# Tuning a nanobody against a YCII-related domain

The target was a YCII-related domain-containing protein from Sphingomonadales.

Target sequence: MTQKLFAIVAHDNPGGSAARKQYRDGHLDHFRQIASSIAVAGPLIDGNGDSAGSLIIVKADSARAALQLLDGDPFVSKGVWSEFDVKAFKAASGEWV

Starting nanobody: QVQLQESGGGLVQAGGSLRLSCAASGGISKVKIIAWFRQAPGKAREFAAGIFTDVDETDYEDSVKGRFTISRDNAKNTMYLQMNSLKPEDTAVYYCAAGNIRRGIATLDLNSDAYWGKGTQVTVSS

A model of the two together, with the target as the first chain:
Amino acid sequence: MTQKLFAIVAHDNPGGSAARKQYRDGHLDHFRQIASSIAVAGPLIDGNGDSAGSLIIVKADSARAALQLLDGDPFVSKGVWSEFDVKAFKAASGEWV
Amino acid sequence: QVQLQESGGGLVQAGGSLRLSCAASGGISKVKIIAWFRQAPGKAREFAAGIFTDVDETDYEDSVKGRFTISRDNAKNTMYLQMNSLKPEDTAVYYCAAGNIRRGIATLDLNSDAYWGKGTQVTVSS
């Protein structure tokens, strides 16, 4: 078995779309730095087609370690994301697009 | 509204043990972190131990790791802190807390919408 997987749902603050644009480059730089730990990541889209958060599935040994992977991301430090949910994840079926 | 009530504090000699309990009552809220914090005289309130509830994983501040064990009984809506090998520096008011994962390192970032108990005094004598 490979390393454990954790699914993180990061929820955008109100006004998050503008802040996402402002900090996008720093966010992408951080994700390149942790790329080997990411199984898949991307924005979550609301009913209007706008970003409302992110789903981030990572390889980590614990929920704390999974969340700590995000610590260098300006989306954390600049408040693009307000709140997080974390769950253990087991990849059972499906394919990525 | 959730109310938290600690019990089990008291005076104990160094090397002794205590078991703290935190009973929850009131409304039904599903929180993401339940934790014990402590505040020594003249110091800031500090994280001691916690549980990520969705994954049932524990976390400990380094100075208590191996001596303290956090646990919970969901049927009784109660959280526990078993404290072994107590030292005088463990003397503090111990608070139970419950809340959500916010900005920063989530296990340690309980915000203003967290629920807090009133605290229970633990005194460890030499």

Residues are numbered sequentially along each chain, without an antibody scheme. Every structure and effect described here came from computational prediction rather than measurement.

The nanobody initially lay across a target helix carrying A63, R64 and L67 and a strand running from S82 to A88. CDR2 spanned both, with F52 against the helix and D54 and V55 at the strand's end. CDR3 paired backbones with the strand through I101, while K32 in CDR1 formed a salt bridge to target D85.

## 1. E57→N/I101→R/L108→Y

E57 touched target F6, S62 and A63, I101 packed against target L67 and F84, and L108 had no consistent partner. This variant was predicted to underperform the parent sequence. It had no reliable pose; placing arginine in a hydrophobic patch may have contributed.

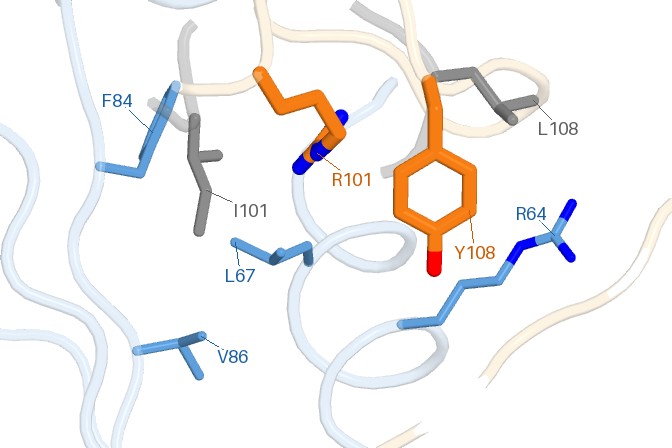
I101→R/L108→Y overlaid on the parent pose near target R64, L67 and F84, with old side chains gray, new ones orange and target residues blue. Only one of the repeated predictions is pictured each time, with dashes for its possible hydrogen bonds; the description keeps to bonds found in a majority of the models.

## 2. E57→D

In CDR2, E57 hydrogen-bonded to the backbone of target A63. The aspartate variant performed worse in the model, with no convincing placement. Charge was conserved, so the shorter side chain probably could not reach the start of the helix.

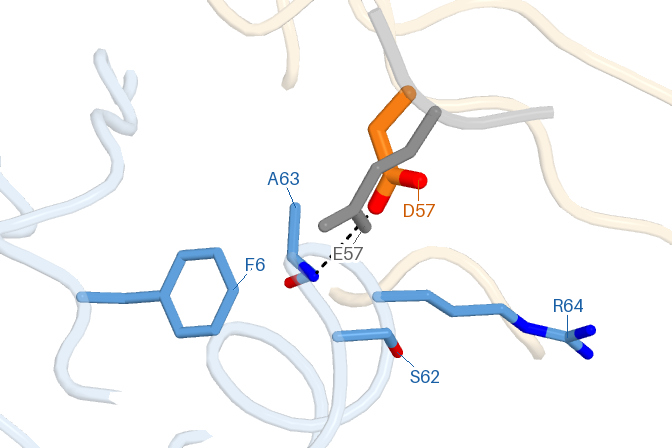
E57→D beside target F6, S62, A63 and R64.

## 3. G104→W

G104 in CDR3 only grazed target V76. The change helped predicted binding and was carried forward. Tryptophan lay against target R64, plausibly supplying surface that glycine lacked. Nanobody E61 gained a salt bridge to that arginine, although R102 lost its own to target E83.

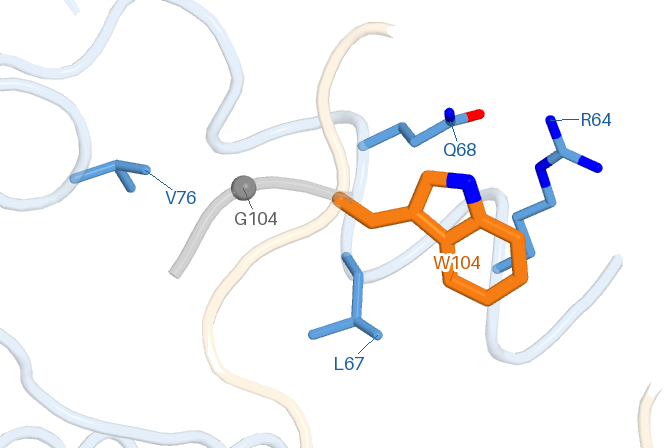
G104→W among target R64, L67, Q68 and V76.

## 4. D59→R

D59 in CDR2 formed a salt bridge with target R64. With arginine here, the binder was predicted to fall far short of the parent sequence. No dependable pose emerged, perhaps because a long, positive side chain crowded and repelled R64.

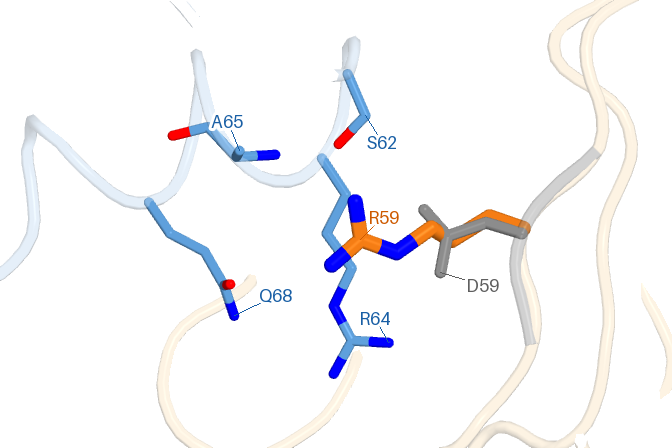
D59→R overlaid on the parent pose near target S62, R64 and Q68.

## 5. K32→R

K32 paired with target D85 while lying near the like-charged target K87. The arginine variant performed worse computationally. It bridged to both E83 and D85 of the target, so the contacts offered no clear explanation.

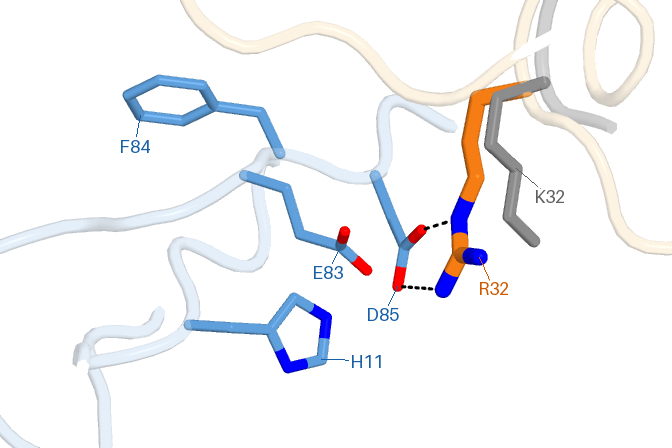
K32→R beside target E83, F84 and D85.

## 6. F52→I/E57→D/I101→R

F52 covered target A63, R64 and L67, E57 bonded to the A63 backbone, and I101 touched L67. Together the mutations severely hurt predicted binding and left the pose uncertain. E57→D had already been unfavorable alone, and disturbing the hydrophobic cover over target L67 may have added to that.

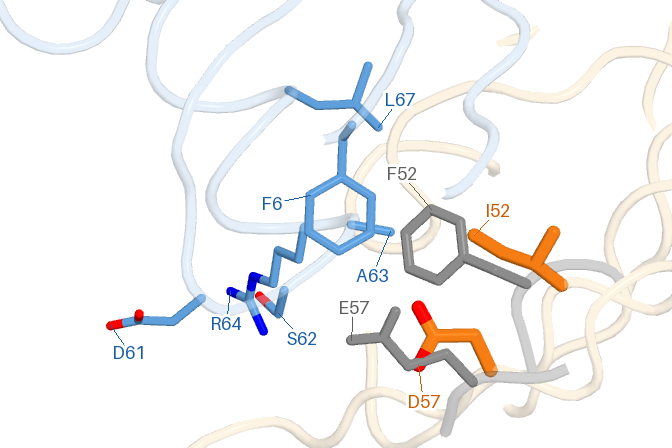
E57→D/F52→I overlaid on the parent pose near target S62, A63, R64 and L67.

## 7. D54→E/N100→D/I101→D

D54 paired with target K87, N100 rested on target E83, and I101 met target L67 and the F84 backbone. The modelled binder greatly underperformed the parent sequence and could not be placed reliably. New carboxylates beside acidic E83 and hydrophobic L67 were plausible liabilities, though neither was tested alone.

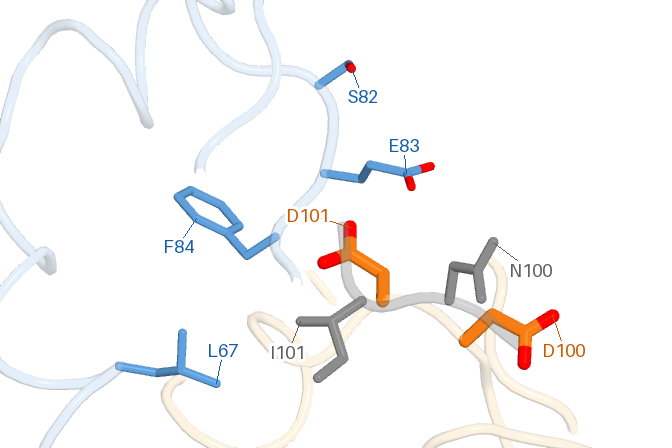
I101→D/N100→D near target L67, E83 and F84.

## 8. D59→W

This mutation replaced the aspartate paired with target R64 by a large aromatic. The variant performed far worse in the prediction, again without a trustworthy pose. Taken with the arginine result, this suggested limited room at position 59.

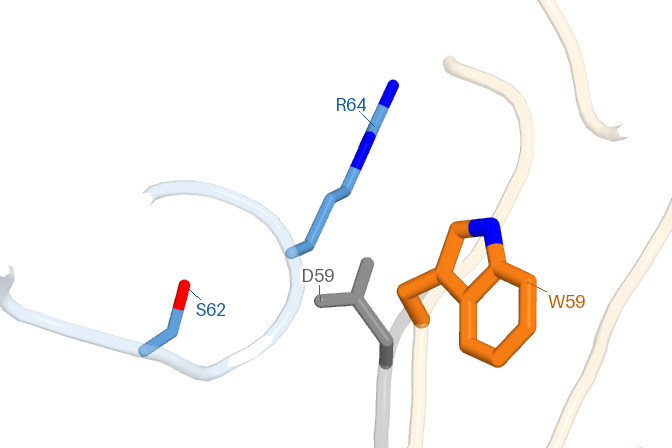
D59→W beside target S62 and R64.

## 9. D59→T/N100→R/R102→K

D59 paired with target R64, N100 lay against target E83, and R102 only brushed target S82 and F84. The combination helped predicted binding and became the parent sequence. T59 hydrogen-bonded to target R64, suggesting that a small neutral residue could serve there. R100 and K102 both formed salt bridges to target E83, a likely benefit, although no mutation was isolated.

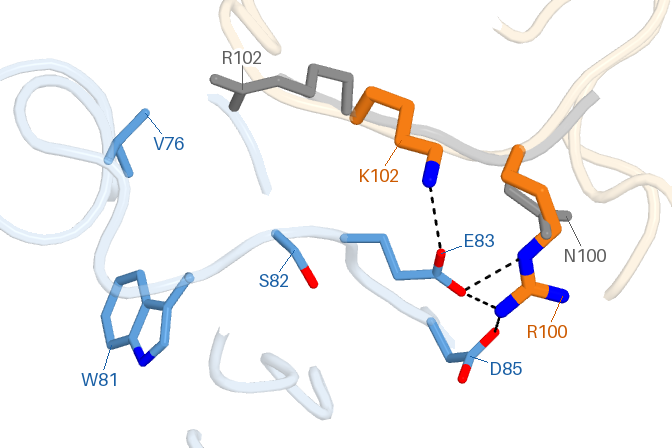
R102→K/N100→R near target S82, E83 and D85.

## 10. D113→F

D113, late in CDR3, had no persistent contact with the target. With phenylalanine, the binder was predicted to outperform the parent sequence by a wide margin, and the mutation was kept. F113 made no lasting contact either, but R103 now packed against target V76, W81 and S82, while K32 and E61 lost their salt bridges. The effect was presumably indirect, perhaps through the conformation of CDR3.

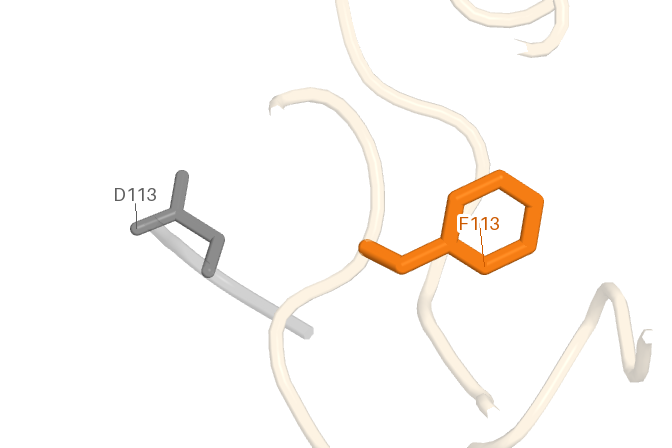
D113→F with the parent overlaid on the new pose and no target residue close enough to draw.

## 11. A106→G

A106 in CDR3 touched target Q68 and hydrogen-bonded through its backbone to target R64. The glycine variant performed far worse in the model. It barely reached the helix, and R103 lost its hold on target V76 and G79. Removing the methyl group probably loosened the loop as well as sacrificing packing.

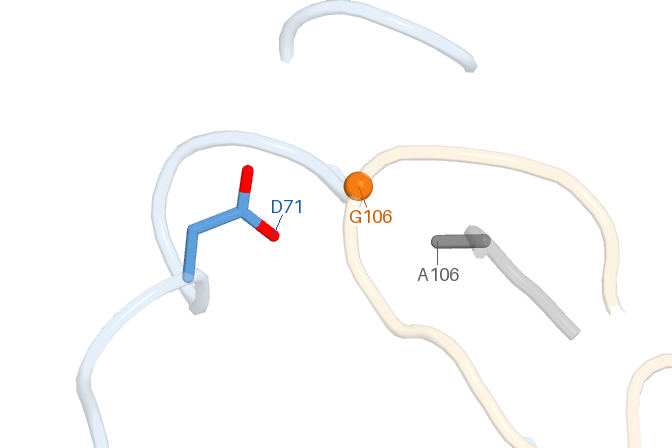
A106→G near target D71, with the parent overlaid on the new pose.

## 12. E57→R/R103→S/A106→N

E57 bonded to the backbone of target A63 and R64, R103 lay among target V76, G79, W81 and S82, and A106 met target R64 and Q68. These changes sharply reduced predicted binding, leaving no credible pose. Reversing the charge at the helix's positive end and shortening R103 could each have contributed.

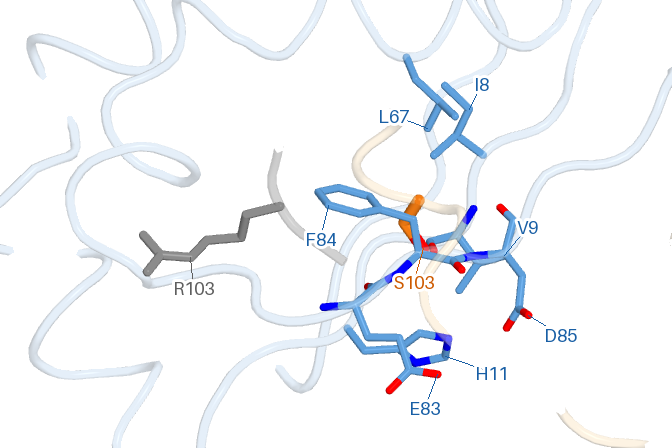
R103→S overlaid on the parent pose, with target L67, E83, F84 and D85.

## 13. F52→L/R100→D/R103→K

F52 packed against target R64 and L67, R100 paired with target E83, and R103 bonded to the target V76 backbone. The binder was computed to be far inferior to the parent sequence. L52 touched target A63 instead, D100 and K103 had no stable partners, and I101 lost its backbone pairing. Repulsion between D100 and target E83 may have helped dislodge CDR3.

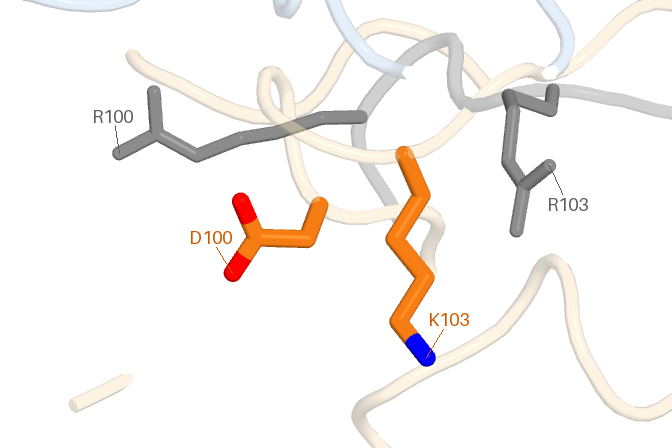
R103→K/R100→D with the parent overlaid on the new pose and no target residue close enough to draw.

## 14. L108→V

L108 in CDR3 now rested against target R64. The valine variant performed worse in the prediction. Apparently too short, it only skimmed R64, and nanobody R103 lost contact with target G79, W81 and S82.

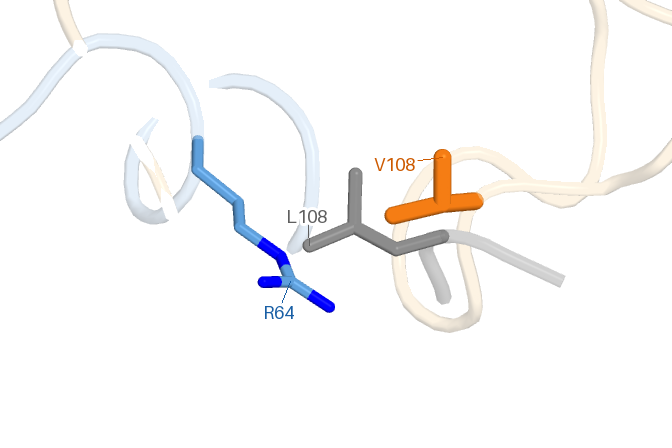
L108→V beside target R64.

## 15. T59→V/R100→Y/A106→H

T59 lightly touched target R64, R100 paired with target E83, and A106 met target R64 and Q68. The combination hurt predicted binding. V59 packed against R64, and H106 kept the alanine's contacts while adding a hydrogen bond to target D71. Y100 scarcely touched target E83, however, and that lost salt bridge may have outweighed the gains.

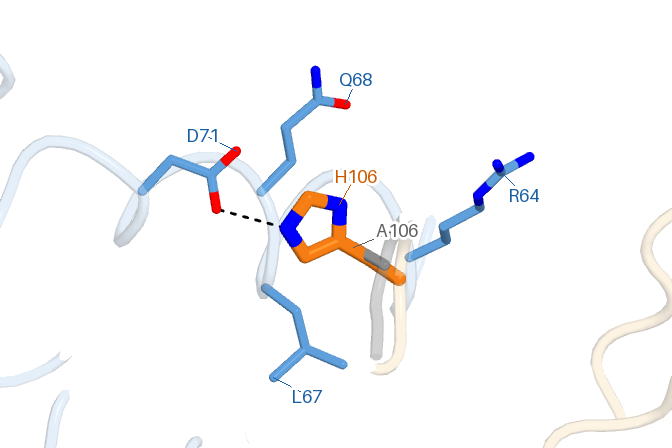
A106→H among target R64, L67, Q68 and D71.

## 16. I105→P

I105 in CDR3 made only glancing contact with target L67. With proline, the binder was predicted to underperform the parent sequence. P105 had no steady partner and R103 left target W81, possibly because proline constrained the loop's backbone.

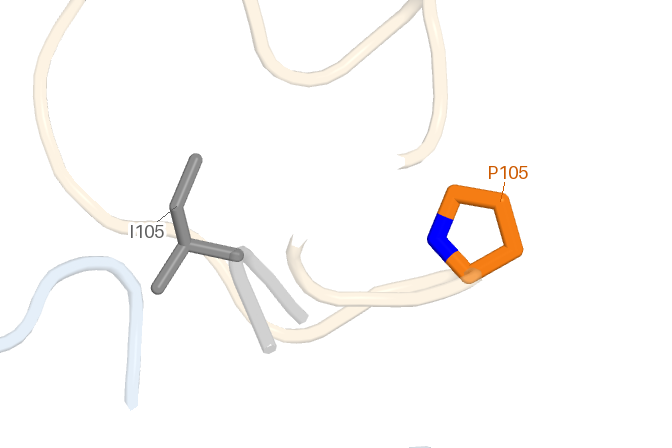
I105→P with the parent overlaid on the new pose and no target residue close enough to draw.

## 17. D54→E

D54 in CDR2 formed a salt bridge with target K87, close to the like-charged target D85. The glutamate variant performed worse in the model. It kept the bridge and gained a hydrogen bond to the target V86 backbone, but also pressed against D85, perhaps increasing repulsion.

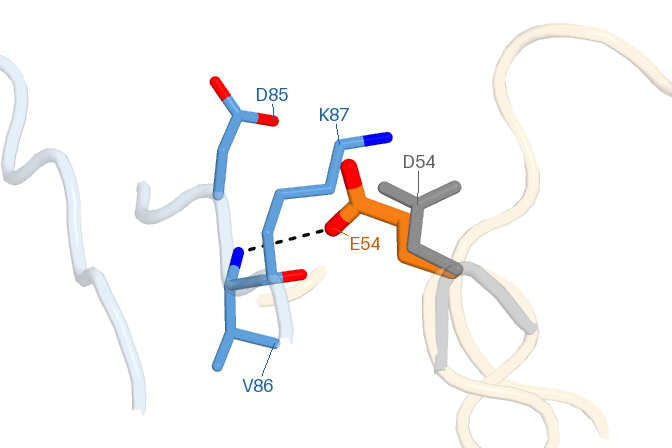
D54→E beside target D85, V86 and K87.

## 18. The resulting design and the target's preferences

The best design was variant 10, carrying D59→T/N100→R/R102→K/G104→W/D113→F. It had a confidently modelled interface and far better predicted binding than the start.

Final nanobody: QVQLQESGGGLVQAGGSLRLSCAASGGISKVKIIAWFRQAPGKAREFAAGIFTDVDETTYEDSVKGRFTISRDNAKNTMYLQMNSLKPEDTAVYYCAAGRIKRWIATLDLNSFAYWGKGTQVTVSS

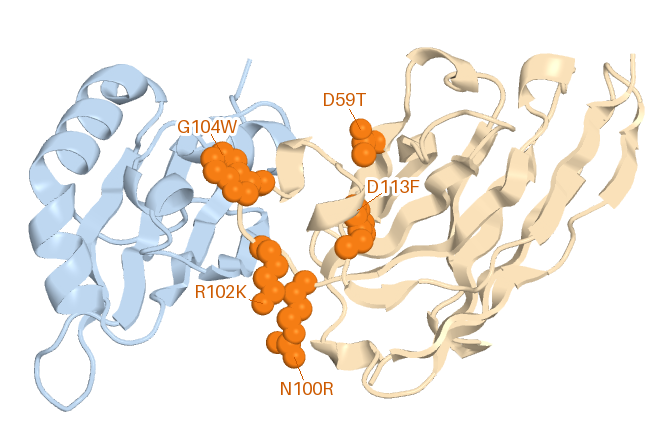
The final complex, with the target pale blue, the nanobody pale orange and mutated side chains as orange spheres.

Along the target strand, the predictions favored matched charges: nanobody R100 and K102 at target E83, and the short acid D54 at target K87. Between strand and helix, they favored hydrophobic I101 against target L67 and F84, with its backbone paired to F84.

On the target helix carrying R64, the preferred design offered aromatic F52, a full-length glutamate at 57, a small residue at 59, alanine at 106 and leucine at 108. Nanobody R103 covered target V76, G79, W81 and S82, and W104 ended up against target D71, V76 and S77. Phenylalanine at 113 was strongly favored despite lying outside the contact surface.

The predictions argued against bulk at nanobody position 59, shorter side chains at 57 and 108, longer ones at 32 and 54, proline at 105 and glycine at 106. Acid at 100 and charge at 101 also looked unfavorable, though both were seen only in combinations.